Side-chain edits to a nanobody directed at a Devosia DUF6894 family protein

The starting design is a 126-residue nanobody (VHH), modelled with its CDR3 lying along a strand of a DUF6894 family protein from Devosia. All structures and binding effects described here come from computation, and none has been measured.

Target sequence, possibly one domain of the protein: MSVFYFDVVQNGDLEIDHVGIECRNIEHAQAEAQRAAMEMAMELGASELVLKIVVADQNYRQVLWLTIMIASGEIQPLAETRH

Starting nanobody: QVQLVESGGGLVQAGGSLRLSCAASGRTSGIILVGWFRQAPGKEREIVGAIVINRGETYYADSVRGRVTISRDYAQNTVYLQMNSLKPEDTAVYYCAAPTGRGTRVTINEDGMDYWGQGTQVTVSS

A model of the two together, with the target as the first chain:
Amino acid sequence: MSVFYFDVVQNGDLEIDHVGIECRNIEHAQAEAQRAAMEMAMELGASELVLKIVVADQNYRQVLWLTIMIASGEIQPLAETRH
Amino acid sequence: QVQLVESGGGLVQAGGSLRLSCAASGRTSGIILVGWFRQAPGKEREIVGAIVINRGETYYADSVRGRVTISRDYAQNTVYLQMNSLKPEDTAVYYCAAPTGRGTRVTINEDGMDYWGQGTQVTVSS
């Protein structure tokens, strides 16, 4: 068990985790980062999003990262045409 | 509950150096981060850099990277901004700021800060 810190980069802004989360190991910390990233993406509800989580260990060394990217657009059906 | 006071501003020639101080008083045990910001005439206030107190990490804006250093005096609740190789475009009012420390994360930008000093003027002449 050790403490990991989950910093967030969004829209060019850095959010520093000053509390941390106790995890069994780095694999547990990666799973927590994935869960947190998905939760944040759902709460934002944005049609376009780039969200990065950088995980640091108890010595504040960065040990992993992940990024969620969402992009969307409308496609008009071919049957919906003006002729 | 927290008061921040900047000092050390003044007039300096281009290429010179200056050290700014941010003295904290009041309920200082909860200060988790100190940010330095600046506002030039006619411009929006911008981040210069920050220090995360419990992690010891520093962040610097690209416009000043390599020319500034942020450090802390652990005994005096004081954070320093050392500026070297000063340019006329560094002319601005410099502010220190701190968040309330609510929540688990703090955004390092103007909106993430809750306590602000009154500022100290830095003027760099050519």

Residues are numbered sequentially along each chain, without an antibody numbering scheme. In CDR3, the backbones of T104, V106 and I108 hydrogen-bond to those of target H18, I16 and L14, respectively, much as neighbouring strands pair in a sheet. Binder R105 forms a salt bridge with target E15. From CDR2, V52 rests on target I16, while R55 forms a salt bridge with target D7 and lies against target Y60. Binder E57 sits near the like charge of target D7, and I32 in CDR1 touches target H18. Each step edits the current lead, initially this design, and is judged against it.

Step 1 introduces I32L, and the prediction is looser binding. Isoleucine at this CDR1 position rests against target H18, whereas the leucine variant has no reliable pose. Moving the side-chain branch one carbon outward may disturb the fit in this setting. The edit is dropped.

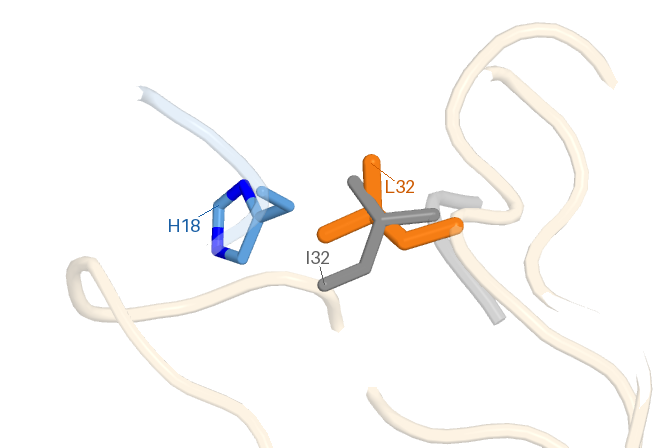
Binder edit I32L beside target H18, with the old side chain gray, the new one orange and target residues blue. Each close-up shows one of several predicted models, with close polar atoms joined by dashes; the discussion ignores those that don't recur across predictions.

Step 2 tries I108V, a probable wash for binding. The shorter CDR3 residue keeps its backbone bond to target L14, and its packing shifts from target I16 to L14. Binder N54 and R55 lose hydrogen bonds to target Y60 and D17, and T107 leaves target D13, at no evident net cost. The current lead stands.

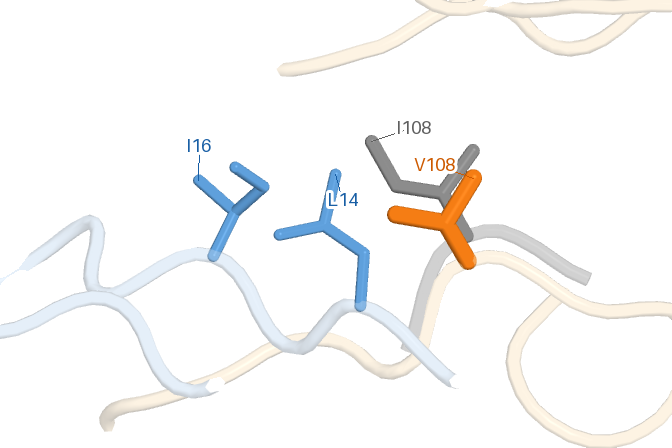
Binder edit I108V with target L14 and I16.

After N54R+R102K in step 3, predicted affinity is higher. In CDR2, N54 has hydrogen bonds to target H18 and Y60, while the arginine only grazes Y60. Position 102 in CDR3 brushes target H18 as either residue. These contacts do not explain the gain, although added positive charge may suit an acidic surface. Neither edit is tested alone, and the pair enters the current lead.

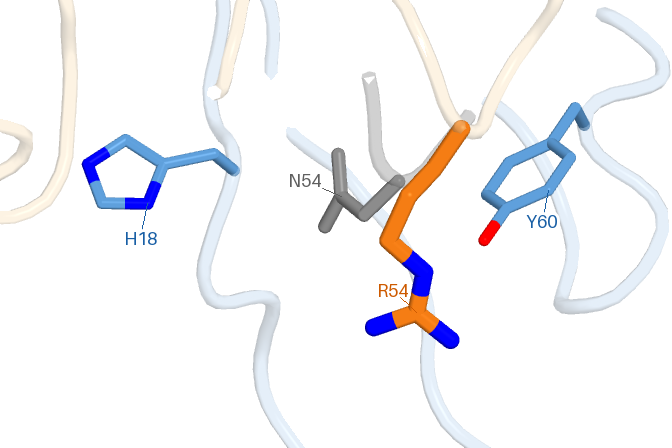
Binder edit N54R with target H18 and Y60.

Step 4 places I32L+R105K on the binder, and computed binding falls far below the current lead. No dependable pose remains. Before the edits, I32 touches target H18, and R105 spans target V8, E15, I16 and D17. Lysine keeps the charge but lacks arginine's flat, multiply hydrogen-bonding tip. Since I32L has already scored poorly alone, the loss cannot be assigned to R105K. Neither is kept.

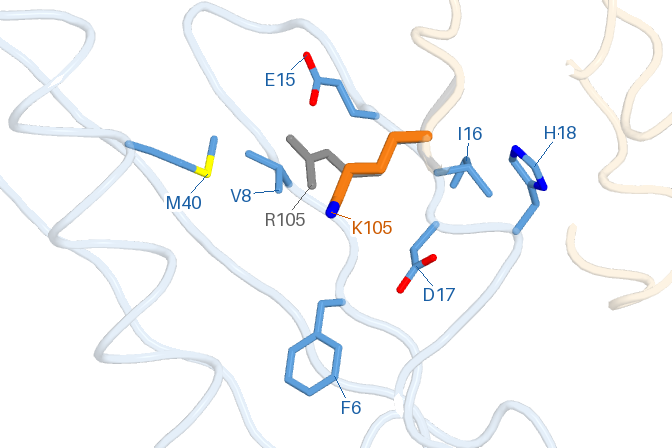
Binder edit R105K among target F6, V8, E15, I16, D17, H18 and M40.

Carrying G101A+N109H in step 5, the binder is predicted to be severely impaired. In the current lead, G101 skims target H18 and N109 hydrogen-bonds to target D13, but the variant cannot be placed with confidence. Alanine could restrict the CDR3 backbone, or histidine could fit poorly beside D13. The pair is discarded.

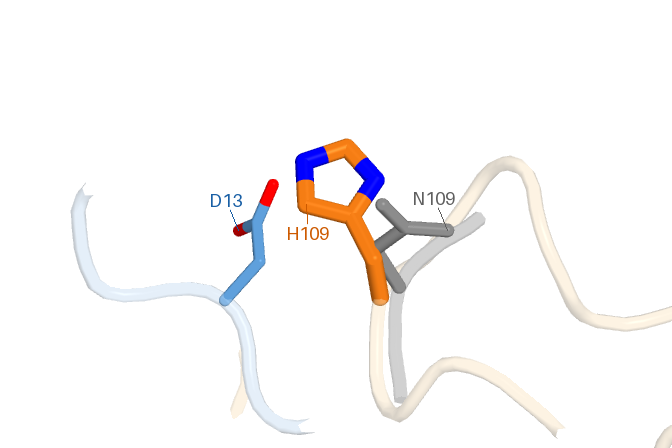
Binder edit N109H beside target D13.

In the presence of I32L alone, in step 6, modelled binding appears greatly diminished. As in step 1, the isoleucine's contact with target H18 gives way to an uncertain pose. The changes at binder positions 54 and 102 evidently do not make leucine acceptable, and I32 stays.

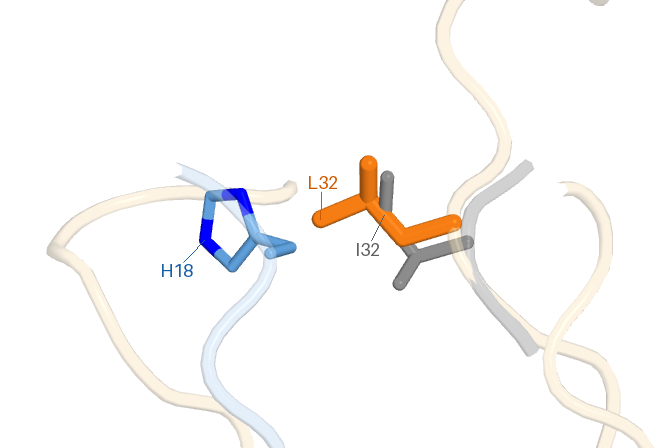
Binder edit I32L next to target H18.

If we introduce G101S+V106T in step 7, we see tighter predicted binding. Threonine has nearly the shape of valine, with a hydroxyl replacing one methyl. It preserves the backbone bond to target I16 and now both touches and hydrogen-bonds to target H18, while S101 makes no lasting contact. Binder R105 leaves target V8 and I16, gaining a salt bridge with target D17 and a hydrogen bond to the target F6 backbone. Binder G103 loses its bond to H18. The new polar contacts plausibly underlie the gain, though the edits are not separated. Both are carried forward.

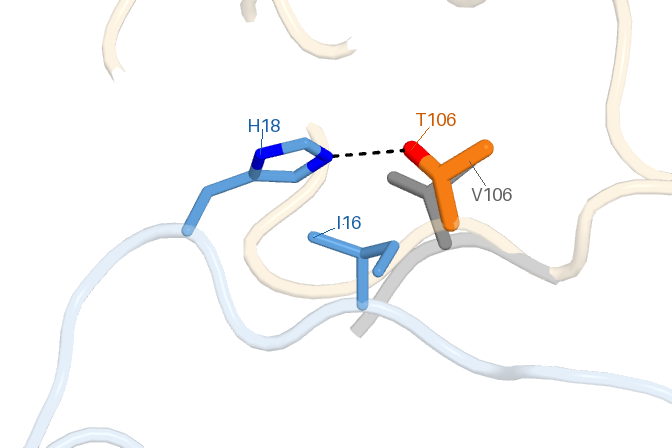
Binder edit V106T with target I16 and H18.

Step 8 returns to I32L, and the computed result is a probable improvement. Leucine now rests on target H18, as isoleucine does before the edit, so the contacts alone offer no explanation. The background now includes S101 and T106, and since T106 also engages H18, it may settle that region in a way that suits leucine. L32 joins the current lead.

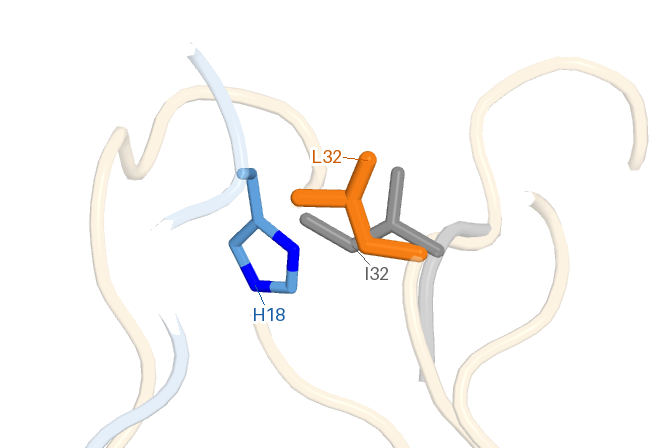
Binder edit I32L shown with target H18.

After T106Y+T107Y in step 9, predicted affinity is much lower. T106 engages target I16 and H18, and T107 lies on target D13, but the double tyrosine variant yields no trustworthy pose. Two large rings may crowd a segment that must lie close to the target strand. Both threonines are retained.

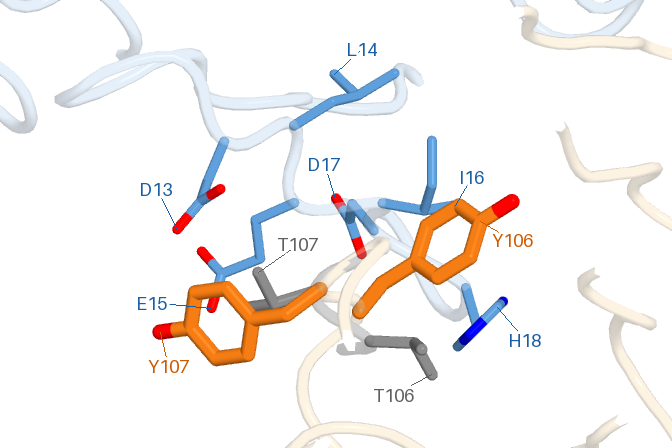
Binder edits T106Y+T107Y, laid onto the earlier design's pose, along target D13 through H18.

With R54K+T104S on the binder in step 10, computed binding is about level with the current lead. K54 lies against target Y60, which arginine only grazes, and keeps the positive charge. S104 preserves the backbone bond to target H18 but, lacking threonine's methyl, loses contact with target V19. The changes may be minor or may offset each other. Neither is adopted.

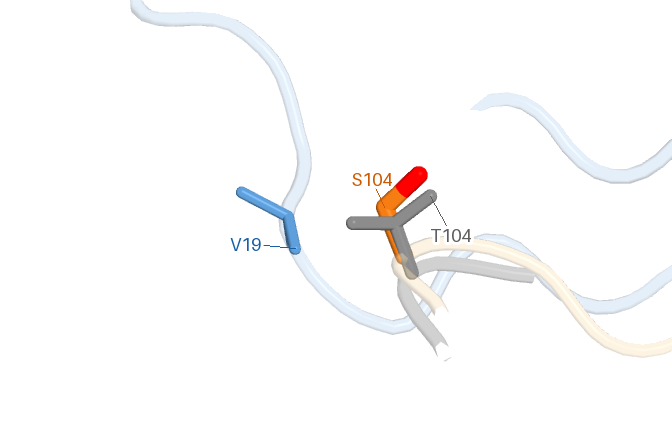
Binder edit T104S beside target V19.

Carrying V34T+N109S in step 11, the binder is expected to bind less well. Position 34 in CDR1 has no persistent target contact in either form. The shorter serine loses the hydrogen bond from N109 to target D13, which is one possible cause. A polar residue at 34 could also affect the nanobody's own packing. The current lead is unchanged.

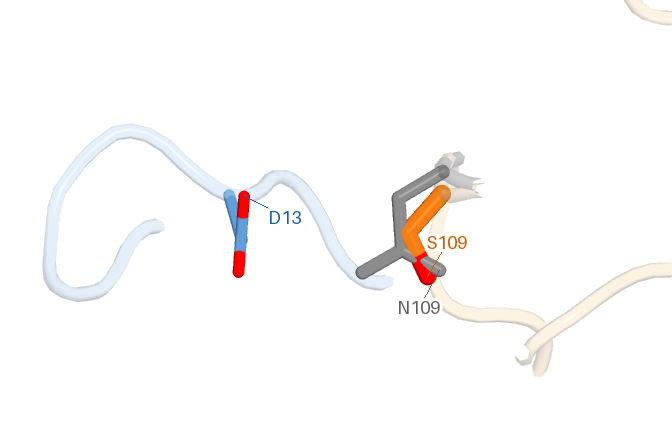
Binder edit N109S beside target D13.

In the presence of V34T+M113Y, in step 12, predicted binding appears sharply reduced. Neither V34 nor M113 in CDR3 holds a steady target contact, yet the variant has no reliable pose. The effect may be indirect, through the way these residues support the loops. Both edits are dropped.

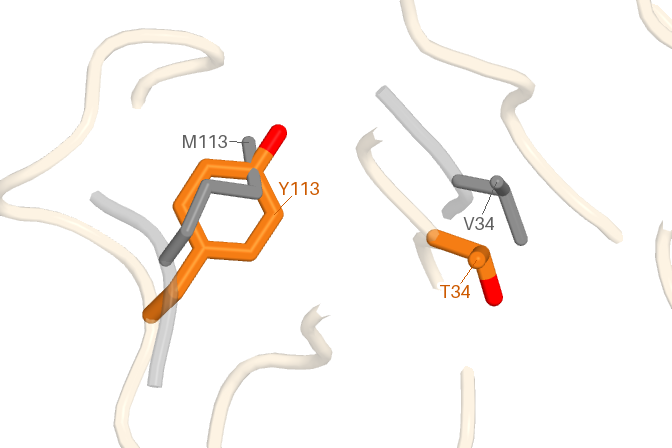
Binder edits V34T+M113Y, with no target residue close enough to be drawn.

Step 13 introduces P99A+T106V, and the prediction is much looser binding. Position 99 in CDR3 makes no lasting target contact as either residue. Valine keeps the backbone bond to target I16 but loses both side-chain contacts with target H18. Binder R105 gives up target F6 and D17 and returns to V8, largely undoing the rearrangement of step 7. Removing proline may also loosen the loop. The pair is not kept.

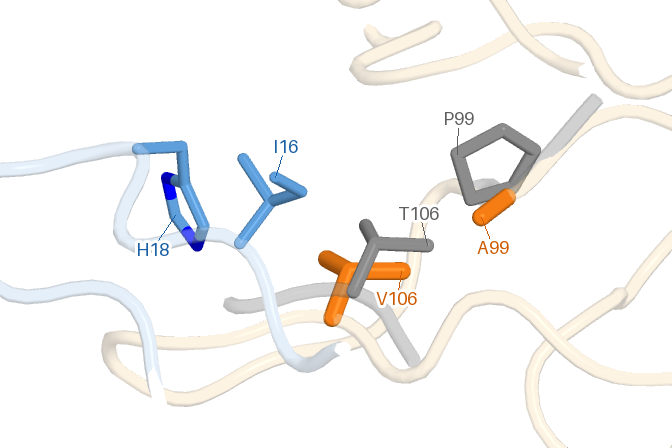
Binder edit T106V with target I16 and H18, in the variant that also carries P99A.

Step 14 tries T58A+T106V, a probable large impairment of binding. Position 58 in CDR2 has no steady target contact before or after. The same contacts with target H18, F6 and D17 disappear, and the parting of binder E57 from target D7 does not compensate. Two similar losses with different partner edits suggest that the T106 hydroxyl matters, although T106V is never tested alone. The current lead stands.

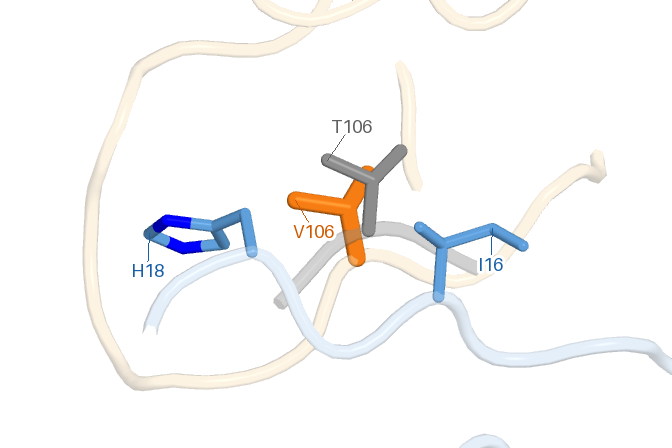
Binder edit T106V with target I16 and H18.

After N109S+M113Y in step 15, computed affinity is far lower. The current lead's hydrogen bond from N109 to target D13 gives way to an unresolved pose, while M113 has no steady contact to lose. Each edit has appeared in another unfavorable pair, so their shares remain unknown. Neither is retained.

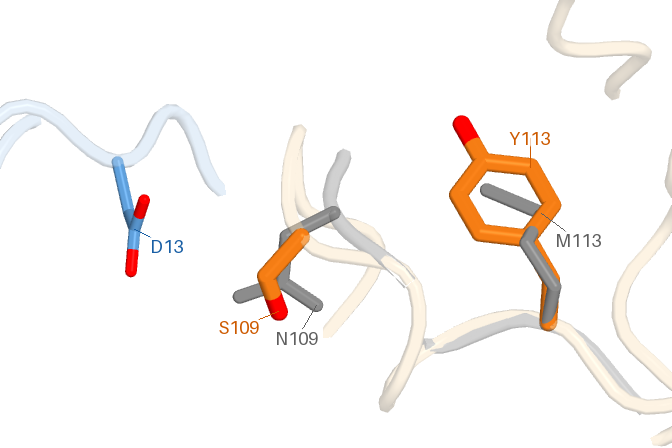
Binder edits N109S+M113Y, laid onto the earlier design's pose, with target D13.

Step 16 puts L33V+E57Q on the binder, and predicted binding drops steeply. V33 in CDR1 rests on target I16, which leucine only brushes. Q57 removes the like charge near target D7 and touches target Q62. Binder R54, R55 and Y59 gain contacts with target Y60, Y5 and D7, respectively. However, T107 and N109 release target D13, and I108 releases target I16. The CDR2 gains may come at the expense of CDR3's seating, and the pair is set aside.

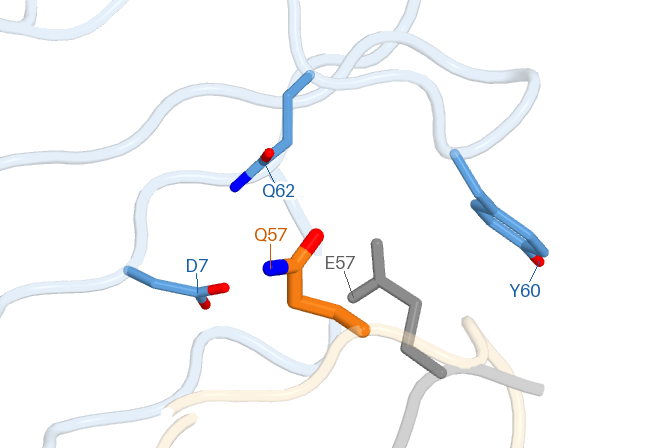
Binder edit E57Q with target D7, Y60 and Q62.

Carrying S101P in step 17, the binder is essentially unchanged in modelled binding. Neither residue makes a steady target contact. Tolerance of proline suggests that the serine hydroxyl contributes little here. S101 stays.

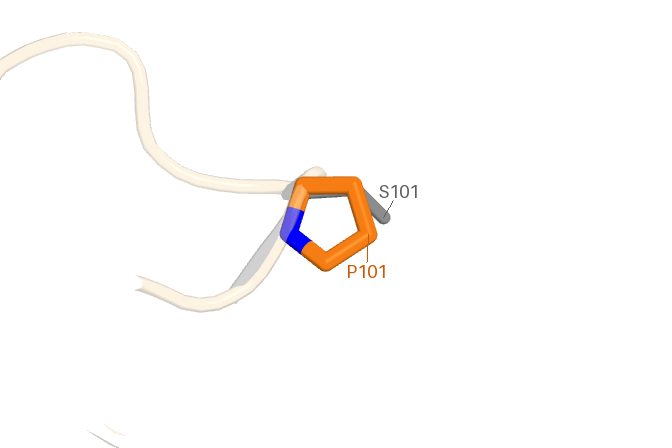
Binder edit S101P, with no target residue close enough to be drawn.

The best design overall comes from step 8 and carries I32L+N54R+G101S+R102K+V106T. It has a confidently modelled interface and is predicted to bind far better than the starting design.

Final nanobody: QVQLVESGGGLVQAGGSLRLSCAASGRTSGILLVGWFRQAPGKEREIVGAIVIRRGETYYADSVRGRVTISRDYAQNTVYLQMNSLKPEDTAVYYCAAPTSKGTRTTINEDGMDYWGQGTQVTVSS

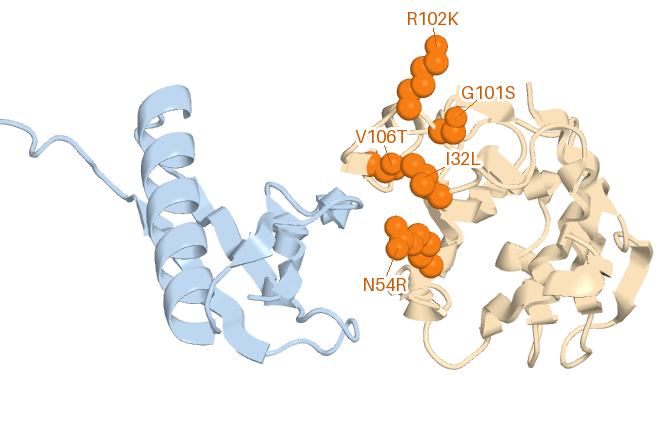
The whole final complex, with the target pale blue, the binder pale orange and side chains that differ from the start as orange spheres.

For this target, the predictions favor a CDR3 that pairs its backbone with target L14, I16 and H18 through binder positions 108, 106 and 104. Position 106 does best with threonine, small enough to fit and able to hydrogen-bond to target H18. The best design meets the acidic residues with polar side chains: R105 at target E15 and D17, R55 at target D7, and N109 at target D13. Binder V52, Y59 and I108 cover the hydrophobic target L14 and I16, with valine also tolerated at 108. Leucine at 32 is favored against target H18 only once S101 and T106 are present.

The predictions disfavor tyrosines at 106 and 107 together, a return to valine at 106, and variants that give up the contacts with target D13 made through N109. Pairs that alter binder V34 or M113 also fare poorly, although neither residue steadily touches the target. Most of these warnings rest on paired edits, and position 32 shows that even a single edit's predicted effect can reverse when the surrounding design changes.